The surface that this binder covers on an ester cyclase from Alphaproteobacteria is made of a largely nonpolar stretch of helix, the acidic segment leading into it, and neighbouring loops that mix bulky and polar side chains. The binder is a 75-residue minibinder with three helices.

Target sequence: MSAEAAKAVVRRFYTELFRDLALAEECISPDYVDHNNADAGHGPNVLRSHVAALLHTFPDFTIETEDILAEGDRVVTRVSGRGTHAGTWMQIEPTGSVIHVKGINIDRVSNWRIVEHWGEADTVGMLIQMGVAPFSGRAIGEPPTPW

Starting binder sequence: GRKEEVAEYLKAFEKLAKIYADKPRIGEMFEQLVKIAKAMLKSPDEDLDYWERKLLASYQELDTALREFEAELQR

The predicted pose of the binder on its target:
Amino acid sequence: MSAEAAKAVVRRFYTELFRDLALAEECISPDYVDHNNADAGHGPNVLRSHVAALLHTFPDFTIETEDILAEGDRVVTRVSGRGTHAGTWMQIEPTGSVIHVKGINIDRVSNWRIVEHWGEADTVGMLIQMGVAPFSGRAIGEPPTPW
Amino acid sequence: GRKEEVAEYLKAFEKLAKIYADKPRIGEMFEQLVKIAKAMLKSPDEDLDYWERKLLASYQELDTALREFEAELQR
Repeated sequence: MSAEAAKAVVRRFYTELFRDLALAEECISPDYVDHNNADAGHGPNVLRSHVAALLHTFPDFTIETEDILAEGDRVVTRVSGRGTHAGTWMQIEPTGSVIHVKGINIDRVSNWRIVEHWGEADTVGMLIQMGVAPFSGRAIGEPPTPW
Repeated sequence: GRKEEVAEYLKAFEKLAKIYADKPRIGEMFEQLVKIAKAMLKSPDEDLDYWERKLLASYQELDTALREFEAELQR
């Protein structure tokens, strides 16, 4: 499978994930492993459960793909996420804050489905934005540059 | 500027240290960030690179601890 085909699989996944949770079964291998949560088992149910928890916390969560790159069967995606903190997360009760998060994902694609996932997101930055609540709908903003 | 951003982060660090007071590792790490942020705000501009490196190192340690904590909650 070409790098361009792998990119198309991953681009569709991130573009449509939070609007159609059934998409997990279309794009995710039965052998799928999330290396950020390897103890959760394998397959599409791992991702579906994670997304359901995310949408419980941030019902309006959206994700934008900033860059997408591929080499061989691995796709690197730089993403920006946004959501309103409306559910308990990390033992923090809903703050109503608008949260902005940046992340990097690496996904390996085989047989037109995502088989492995590595991801990093700025969890500390999310908590910092929640920690200044009630912040009248204003986020702290993006992480400072240059740190 | 750098100090203005740290001052906003300090507010969050103090609140989060209280929220996680019953989680000793996480609470202590936010308290460490509070101490570093306060020291940075009191320091002359020539020392800010040193304090920024300390802040970054503590931030990275906390990020690791928080990923472990989040994983525990999902089990």

On the target, the helical stretch includes T123, V124, G125, L127, I128 and G131. Just before it come E120, A121 and D122, and a nearby loop carries W89, M90, Q91 and I92.

Each candidate makes one or more swaps in the reference, meaning the best design so far. All structures and outcomes here are computed, and none has been confirmed by experiment. The first reference is the starting design, which the prediction cannot place on the target with confidence.

## Candidate 1: Y20E+K23R+Q74N

Y20E+K23R+Q74N likely makes a looser binder than the reference, according to the prediction. The swaps replace an aromatic ring with an acid in helix 1, exchange one positive side chain for another in a loop, and shorten an amide in helix 3. Neither design has a reliable position on the target, so contacts cannot explain the loss.

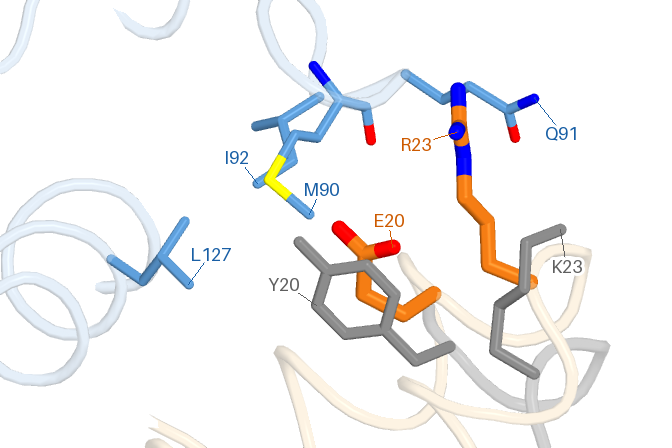
Y20E and K23R near target M90, Q91, I92 and L127, with old side chains in gray, new ones in orange and target residues in blue. Dashes in these pictures mark polar contacts in a single prediction; the text follows the consensus of the predictions, so the two can differ.

## Candidate 2: Y9R

Benchmarked against the reference, the Y9R variant ranks higher for predicted binding. Position 9 in helix 1 trades an aromatic ring for a flexible, positive side chain. The design can now be placed on the target, but the arginine only grazes target I128, too little to explain the gain. Y9R is carried forward.

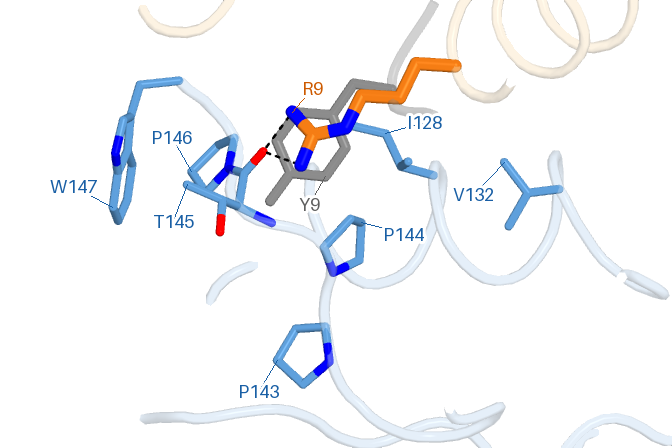
Y9R with target I128, V132 and the stretch from P143 to W147.

## Candidate 3: Y59F

The computed verdict on Y59F is detrimental. The swap removes the hydroxyl from a tyrosine in helix 3, and the ring rests against target V124 and I128 with or without it. The packing partners therefore offer no explanation, though the result suggests that the hydroxyl has some value. The reference keeps Y59.

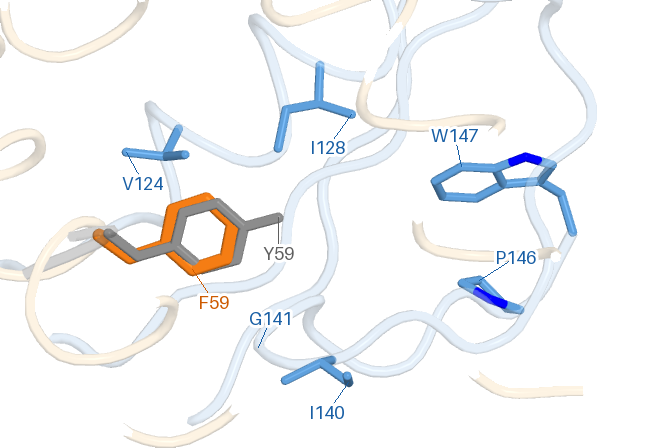
Y59F beside target V124, I128, I140 and W147.

## Candidate 4: E5Q

Next to the reference, the E5Q variant is predicted to bind the target worse. The glutamate, early in helix 1, has no lasting contact with the target, and the glutamine merely brushes target T145. Losing the negative charge might affect the helix or longer-range electrostatics, but the contacts show no clear cause.

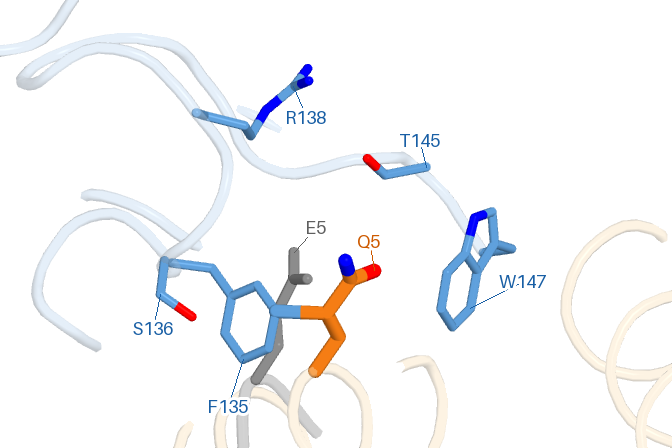
E5Q with target F135, S136, R138, T145 and W147.

## Candidate 5: I19L

The I19L variant loses predicted affinity. In the reference, I19 of helix 1 lies against target Q91 and I92, and its backbone hydrogen-bonds to that same glutamine. With leucine, the binder's placement becomes uncertain. The two side chains have the same size but branch differently, so shape may matter beside this target loop.

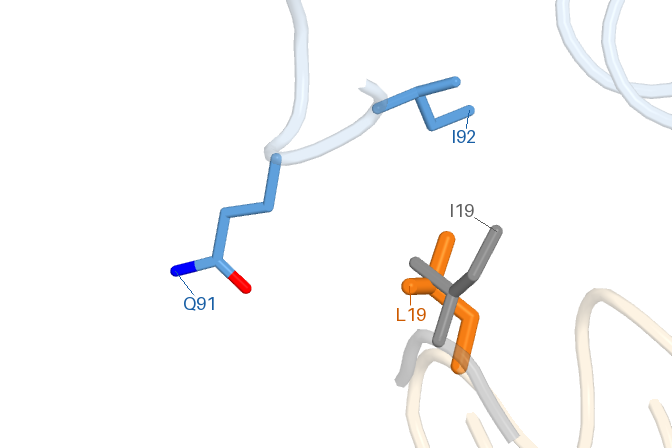
I19L next to target Q91 and I92.

## Candidate 6: L62T

As a result of L62T, modelled affinity is neither gained nor lost to any clear degree. Both leucine and the smaller, more polar threonine meet target V124 from helix 3. Elsewhere, binder Y59 gains hydrogen bonds to target D122 and the G125 backbone, while some contacts with target Q91 and G131 disappear. These shifts may offset each other, and the swap is not kept.

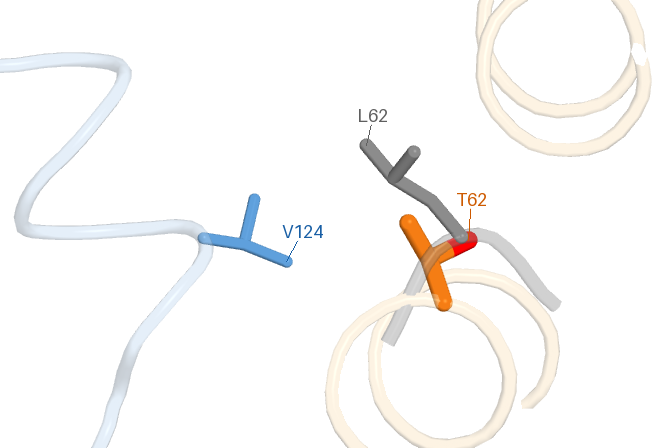
L62T beside target V124.

## Candidate 7: I19N

I19N is expected to loosen binding relative to the reference. A polar amide replaces the hydrocarbon that sits against target Q91 and I92, and the prediction again cannot settle the binder in place. Since leucine also fares worse, this position seems to prefer isoleucine's particular shape, and being nonpolar is not enough.

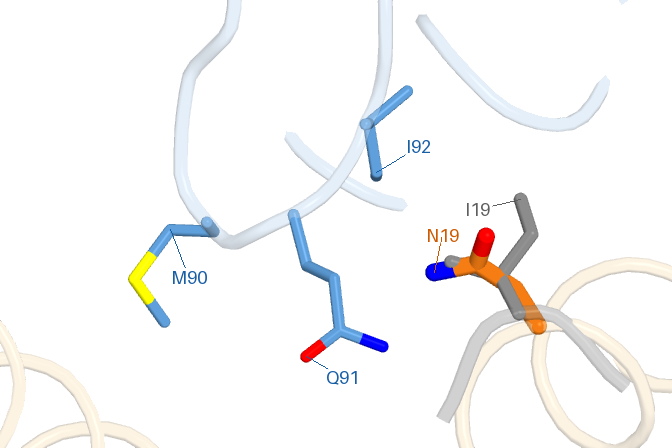
I19N near target M90, Q91 and I92.

## Candidate 8: E70Q

Compared with the reference, the E70Q variant ranks about equally for predicted binding. Acid and amide both lean on target M90 from helix 3, and binder K15 picks up a hydrogen bond to the backbone of target G131. The charge at position 70 appears dispensable in this setting. The reference stays as it is.

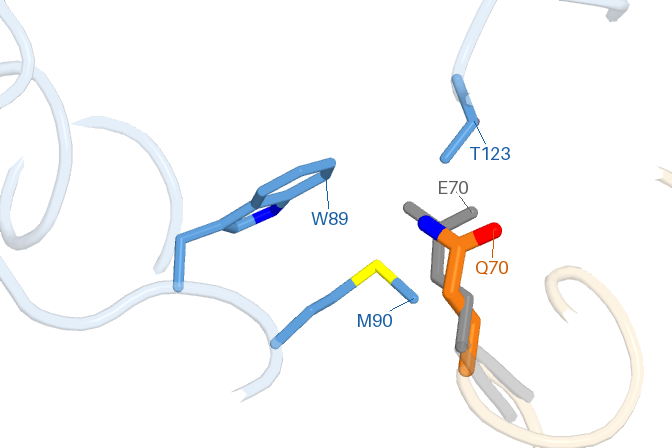
E70Q with target W89, M90 and T123.

## Candidate 9: D63N

For D63N, the computed verdict is strongly beneficial. The aspartate in helix 3 hardly reaches target V124. The asparagine hydrogen-bonds to the backbone of target A121, T123 and V124, and fits against D122, T123 and V124. Binder Y59 also gains hydrogen bonds to target D122 and the G125 backbone, although binder D22 and F69 let go of target Q91.

Aspartate brings a negative charge toward an acidic segment, and its side chain can only accept hydrogen bonds. Asparagine is nearly the same size, but it is neutral and can donate them too, which probably lets it settle against the target backbone. D63N joins Y9R in the reference.

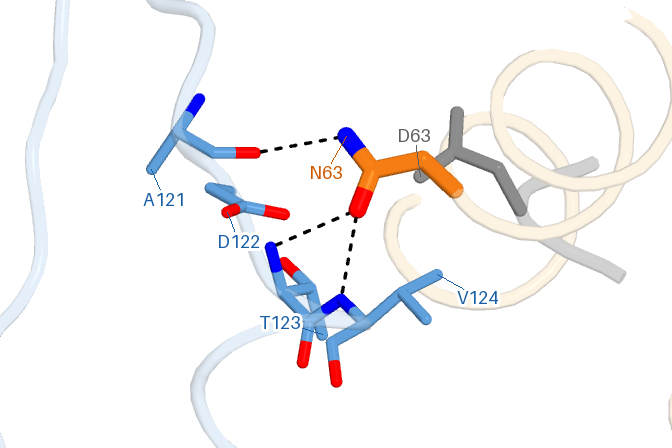
D63N with target A121, D122, T123 and V124.

## Candidate 10: R9Y+G27A+L62G

The R9Y+G27A+L62G variant is predicted to bind about as well as the reference. The restored tyrosine lies against target I128 and F135 and hydrogen-bonds to the target backbone from R138 to I140. Binder position 27, in helix 2, makes no stable target contact either way. Glycine at 62 gives up most of leucine's contact with target V124. Gains and losses may cancel, and none of the swaps is kept.

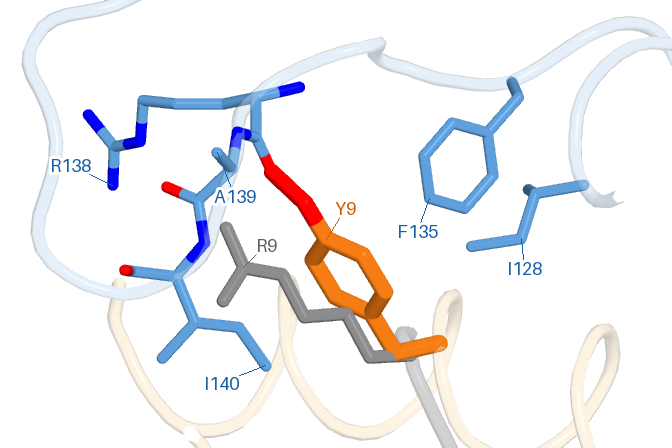
R9Y with target I128, F135, R138, A139 and I140.

## Candidate 11: R9Y

With R9Y alone, the binder roughly keeps its predicted affinity. Tyrosine rests on target I128 and W147, where arginine only skims I128, but binder K15 loses its contact with target G131 and binder N63 its bond to target A121. Arginine's earlier advantage is not evident with N63 present, which suggests that a swap's value depends on the surrounding sequence. The reference retains R9.

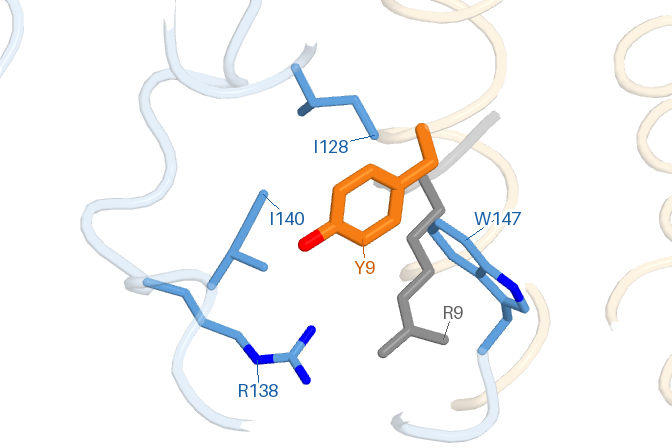
R9Y beside target I128, R138, I140 and W147.

## Candidate 12: A12V+F13V+Y20L

As a result of A12V+F13V+Y20L, a great deal of predicted affinity is lost. All three swaps lie in helix 1. Both valines keep contact with target I128, with position 12 adding target G131 and V132 and position 13 adding W147. Binder Y20 hydrogen-bonds to the backbone of target M90 and nestles against I92 and L127, whereas leucine simply touches M90. That loss is a plausible cause, but this candidate cannot separate the three swaps.

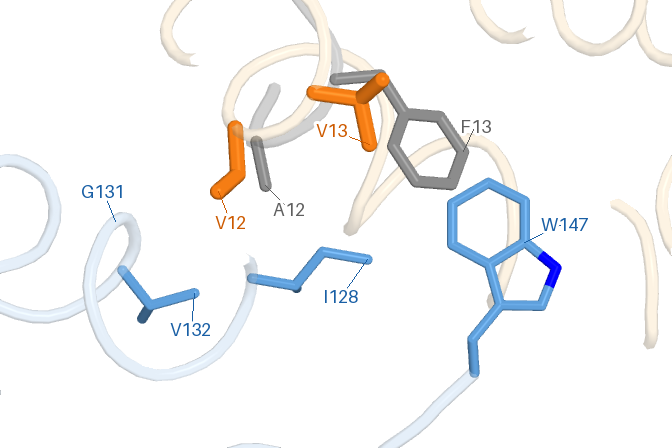
A12V and F13V near target I128, G131, V132 and W147.

## Candidate 13: N63D+L73A+Q74L

N63D+L73A+Q74L, all in helix 3, is expected to make a far looser binder than the reference. Aspartate gives up asparagine's bonds to the target backbone and puts a negative charge near target E120, while binder Y59 loses its hydrogen bonds too. Alanine at 73 no longer reaches target M90, and position 74 stays at the fringe of target N37 and H50. Given candidate 9, the reversal at 63 probably accounts for much of the drop, though the other swaps may contribute.

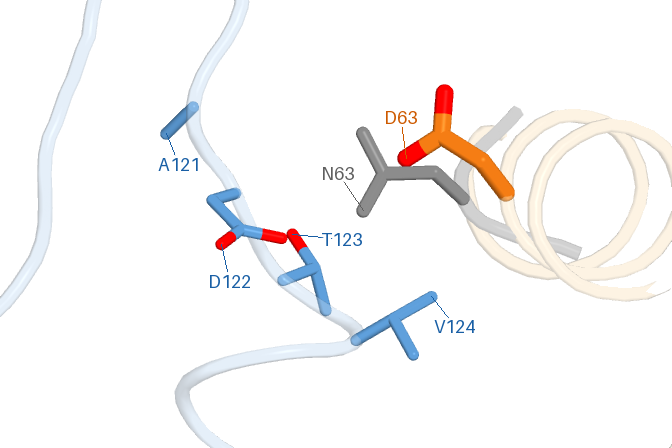
N63D with target A121, D122, T123 and V124.

## Candidate 14: T64R

Benchmarked against the reference, the T64R variant ranks about level for modelled binding. Neither side chain engages the target steadily from this helix 3 position, and the neighbouring N63 sheds its bond to target A121 and its packing against T123 at no clear cost. Adjacent residues on a helix point in different directions, so their importance can differ greatly. The swap is not kept.

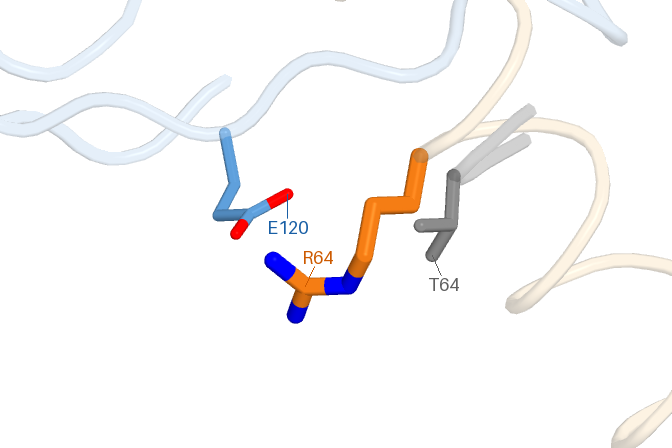
T64R with target E120.

## Candidate 15: Y20L

On its own, Y20L receives a strongly detrimental computed verdict. Leucine touches target M90 but lacks tyrosine's hydrogen bond to that residue's backbone and its contacts with target I92 and L127. New bonds elsewhere, including one from binder D22 to target Q91, do not compensate. Tyrosine seems suited to bridging the target's loop and helix, with a broad ring for packing and a hydroxyl for the backbone. This swap alone could account for the drop in candidate 12, although that does not show the valines are harmless.

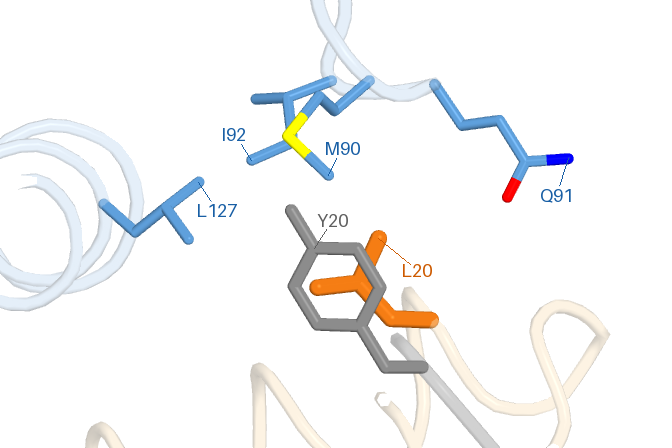
Y20L among target M90, Q91, I92 and L127.

## Candidate 16: A12L+R67E+E70V

Next to the reference, the A12L+R67E+E70V variant is predicted to bind far worse. In helix 3, R67 forms a salt bridge with target E120, and glutamate replaces it with a like-charge encounter, despite bonding to the target A121 backbone. Valine at 70 still meets target W89 and M90 but cannot hydrogen-bond to W89. Leucine at 12 contacts target V132 instead of I128. Charge repulsion is a reasonable suspect, but none of these swaps is tested alone.

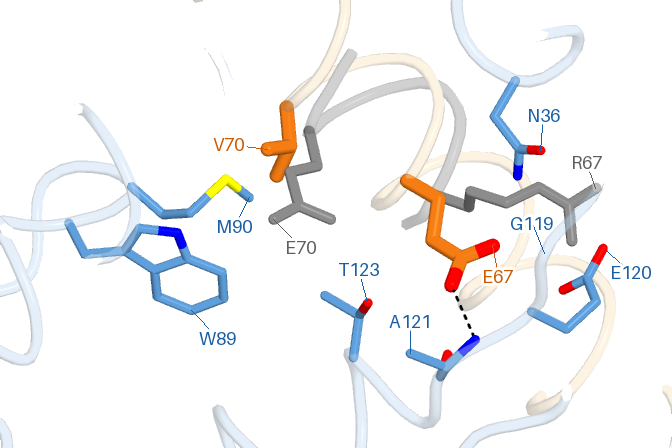
R67E and E70V near target N36, W89, M90, E120 and A121.

## Candidate 17: G1S+R9Y+L56R

The G1S+R9Y+L56R variant gains predicted affinity. Position 1, at the binder's tip, has no stable target contact before or after. Tyrosine at 9 sits more fully against target I128 than arginine does. In helix 3, R56 reaches target W147, where leucine has no lasting partner, and arginine's flat, charged end often pairs well with aromatic rings. Binder N63 also trades its bond to target A121 for one to D122.

R9Y alone makes little difference, which points to the other swaps or to the combination, without isolating L56R. All three are carried forward.

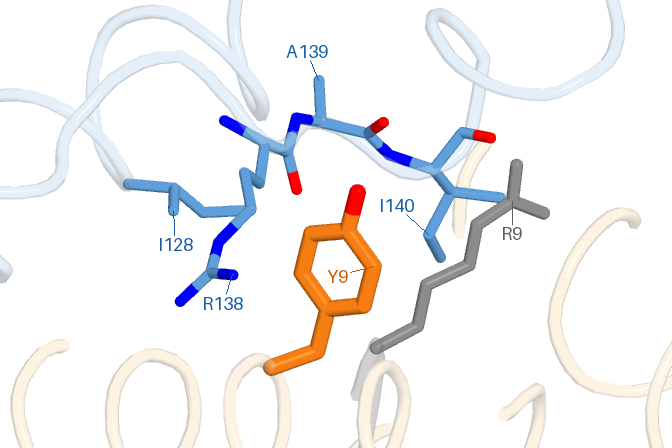
R9Y with target I128, R138, A139 and I140.

## Candidate 18: L16M

As a result of L16M, modelled affinity for the target is lost. Leucine in helix 1 covers target L127 and I128, while methionine keeps L127 and exchanges I128 for G131. The branched leucine probably fits this nonpolar patch better than a longer, more flexible chain. The reference keeps L16.

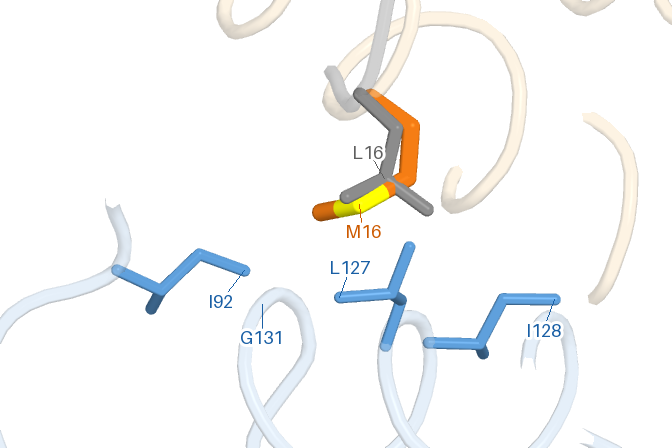
L16M beside target I92, L127, I128 and G131.

## Candidate 19: Y59R

Y59R is predicted to make a looser binder than the reference. Tyrosine lies against target D122 and V124 and hydrogen-bonds to D122 and the G125 backbone. Arginine keeps the V124 contact and forms a salt bridge with D122, but loses the bond to G125. Since phenylalanine also fares worse in an earlier reference, the position appears to favor ring and hydroxyl together, even over a complementary charge.

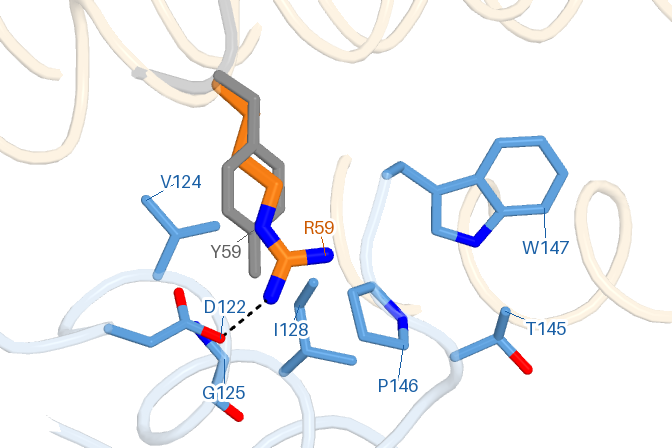
Y59R with target D122, V124, G125, I128 and W147.

## The resulting design

The best design is candidate 17, which ranks far above the start for predicted binding and has a confidently modelled interface. It differs from the start by G1S+L56R+D63N, since position 9 has returned to tyrosine.

Final binder sequence: SRKEEVAEYLKAFEKLAKIYADKPRIGEMFEQLVKIAKAMLKSPDEDLDYWERKLRASYQELNTALREFEAELQR

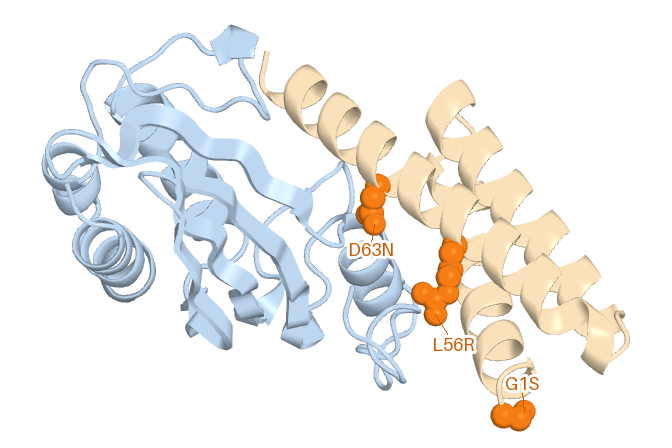
The whole final complex, with the target in pale blue, the binder in pale orange and the side chains that differ from the start as orange spheres.

## What this target wants from a binder

The predictions most clearly favor a neutral amide at binder position 63, where asparagine bonds to target D122 and the backbone of T123 and V124. They also favor tyrosines at binder positions 20 and 59, each combining packing with a hydrogen bond to the target backbone, at M90 and G125 respectively.

Around these, the modelled interface is largely nonpolar. Binder Y9, A12, F13, L16, F30, L62 and L66 cover target V124, L127 and I128, while binder L66, F69 and L73 gather around target M90. Binder R67 pairs with target E120, binder E70 with target W89 and binder R56 with target W147, although their individual worth is unproven. Threonine at 62, arginine at 64 and glutamine at 70 are tolerated where tried, with no clear gain.

The predictions argue against acids at binder positions 63 and probably 67, which face the target's acidic segment. They also disfavor replacing Y20 or Y59, neutralizing E5, and even conservative swaps such as L16M and I19L, where side-chain shape appears to matter.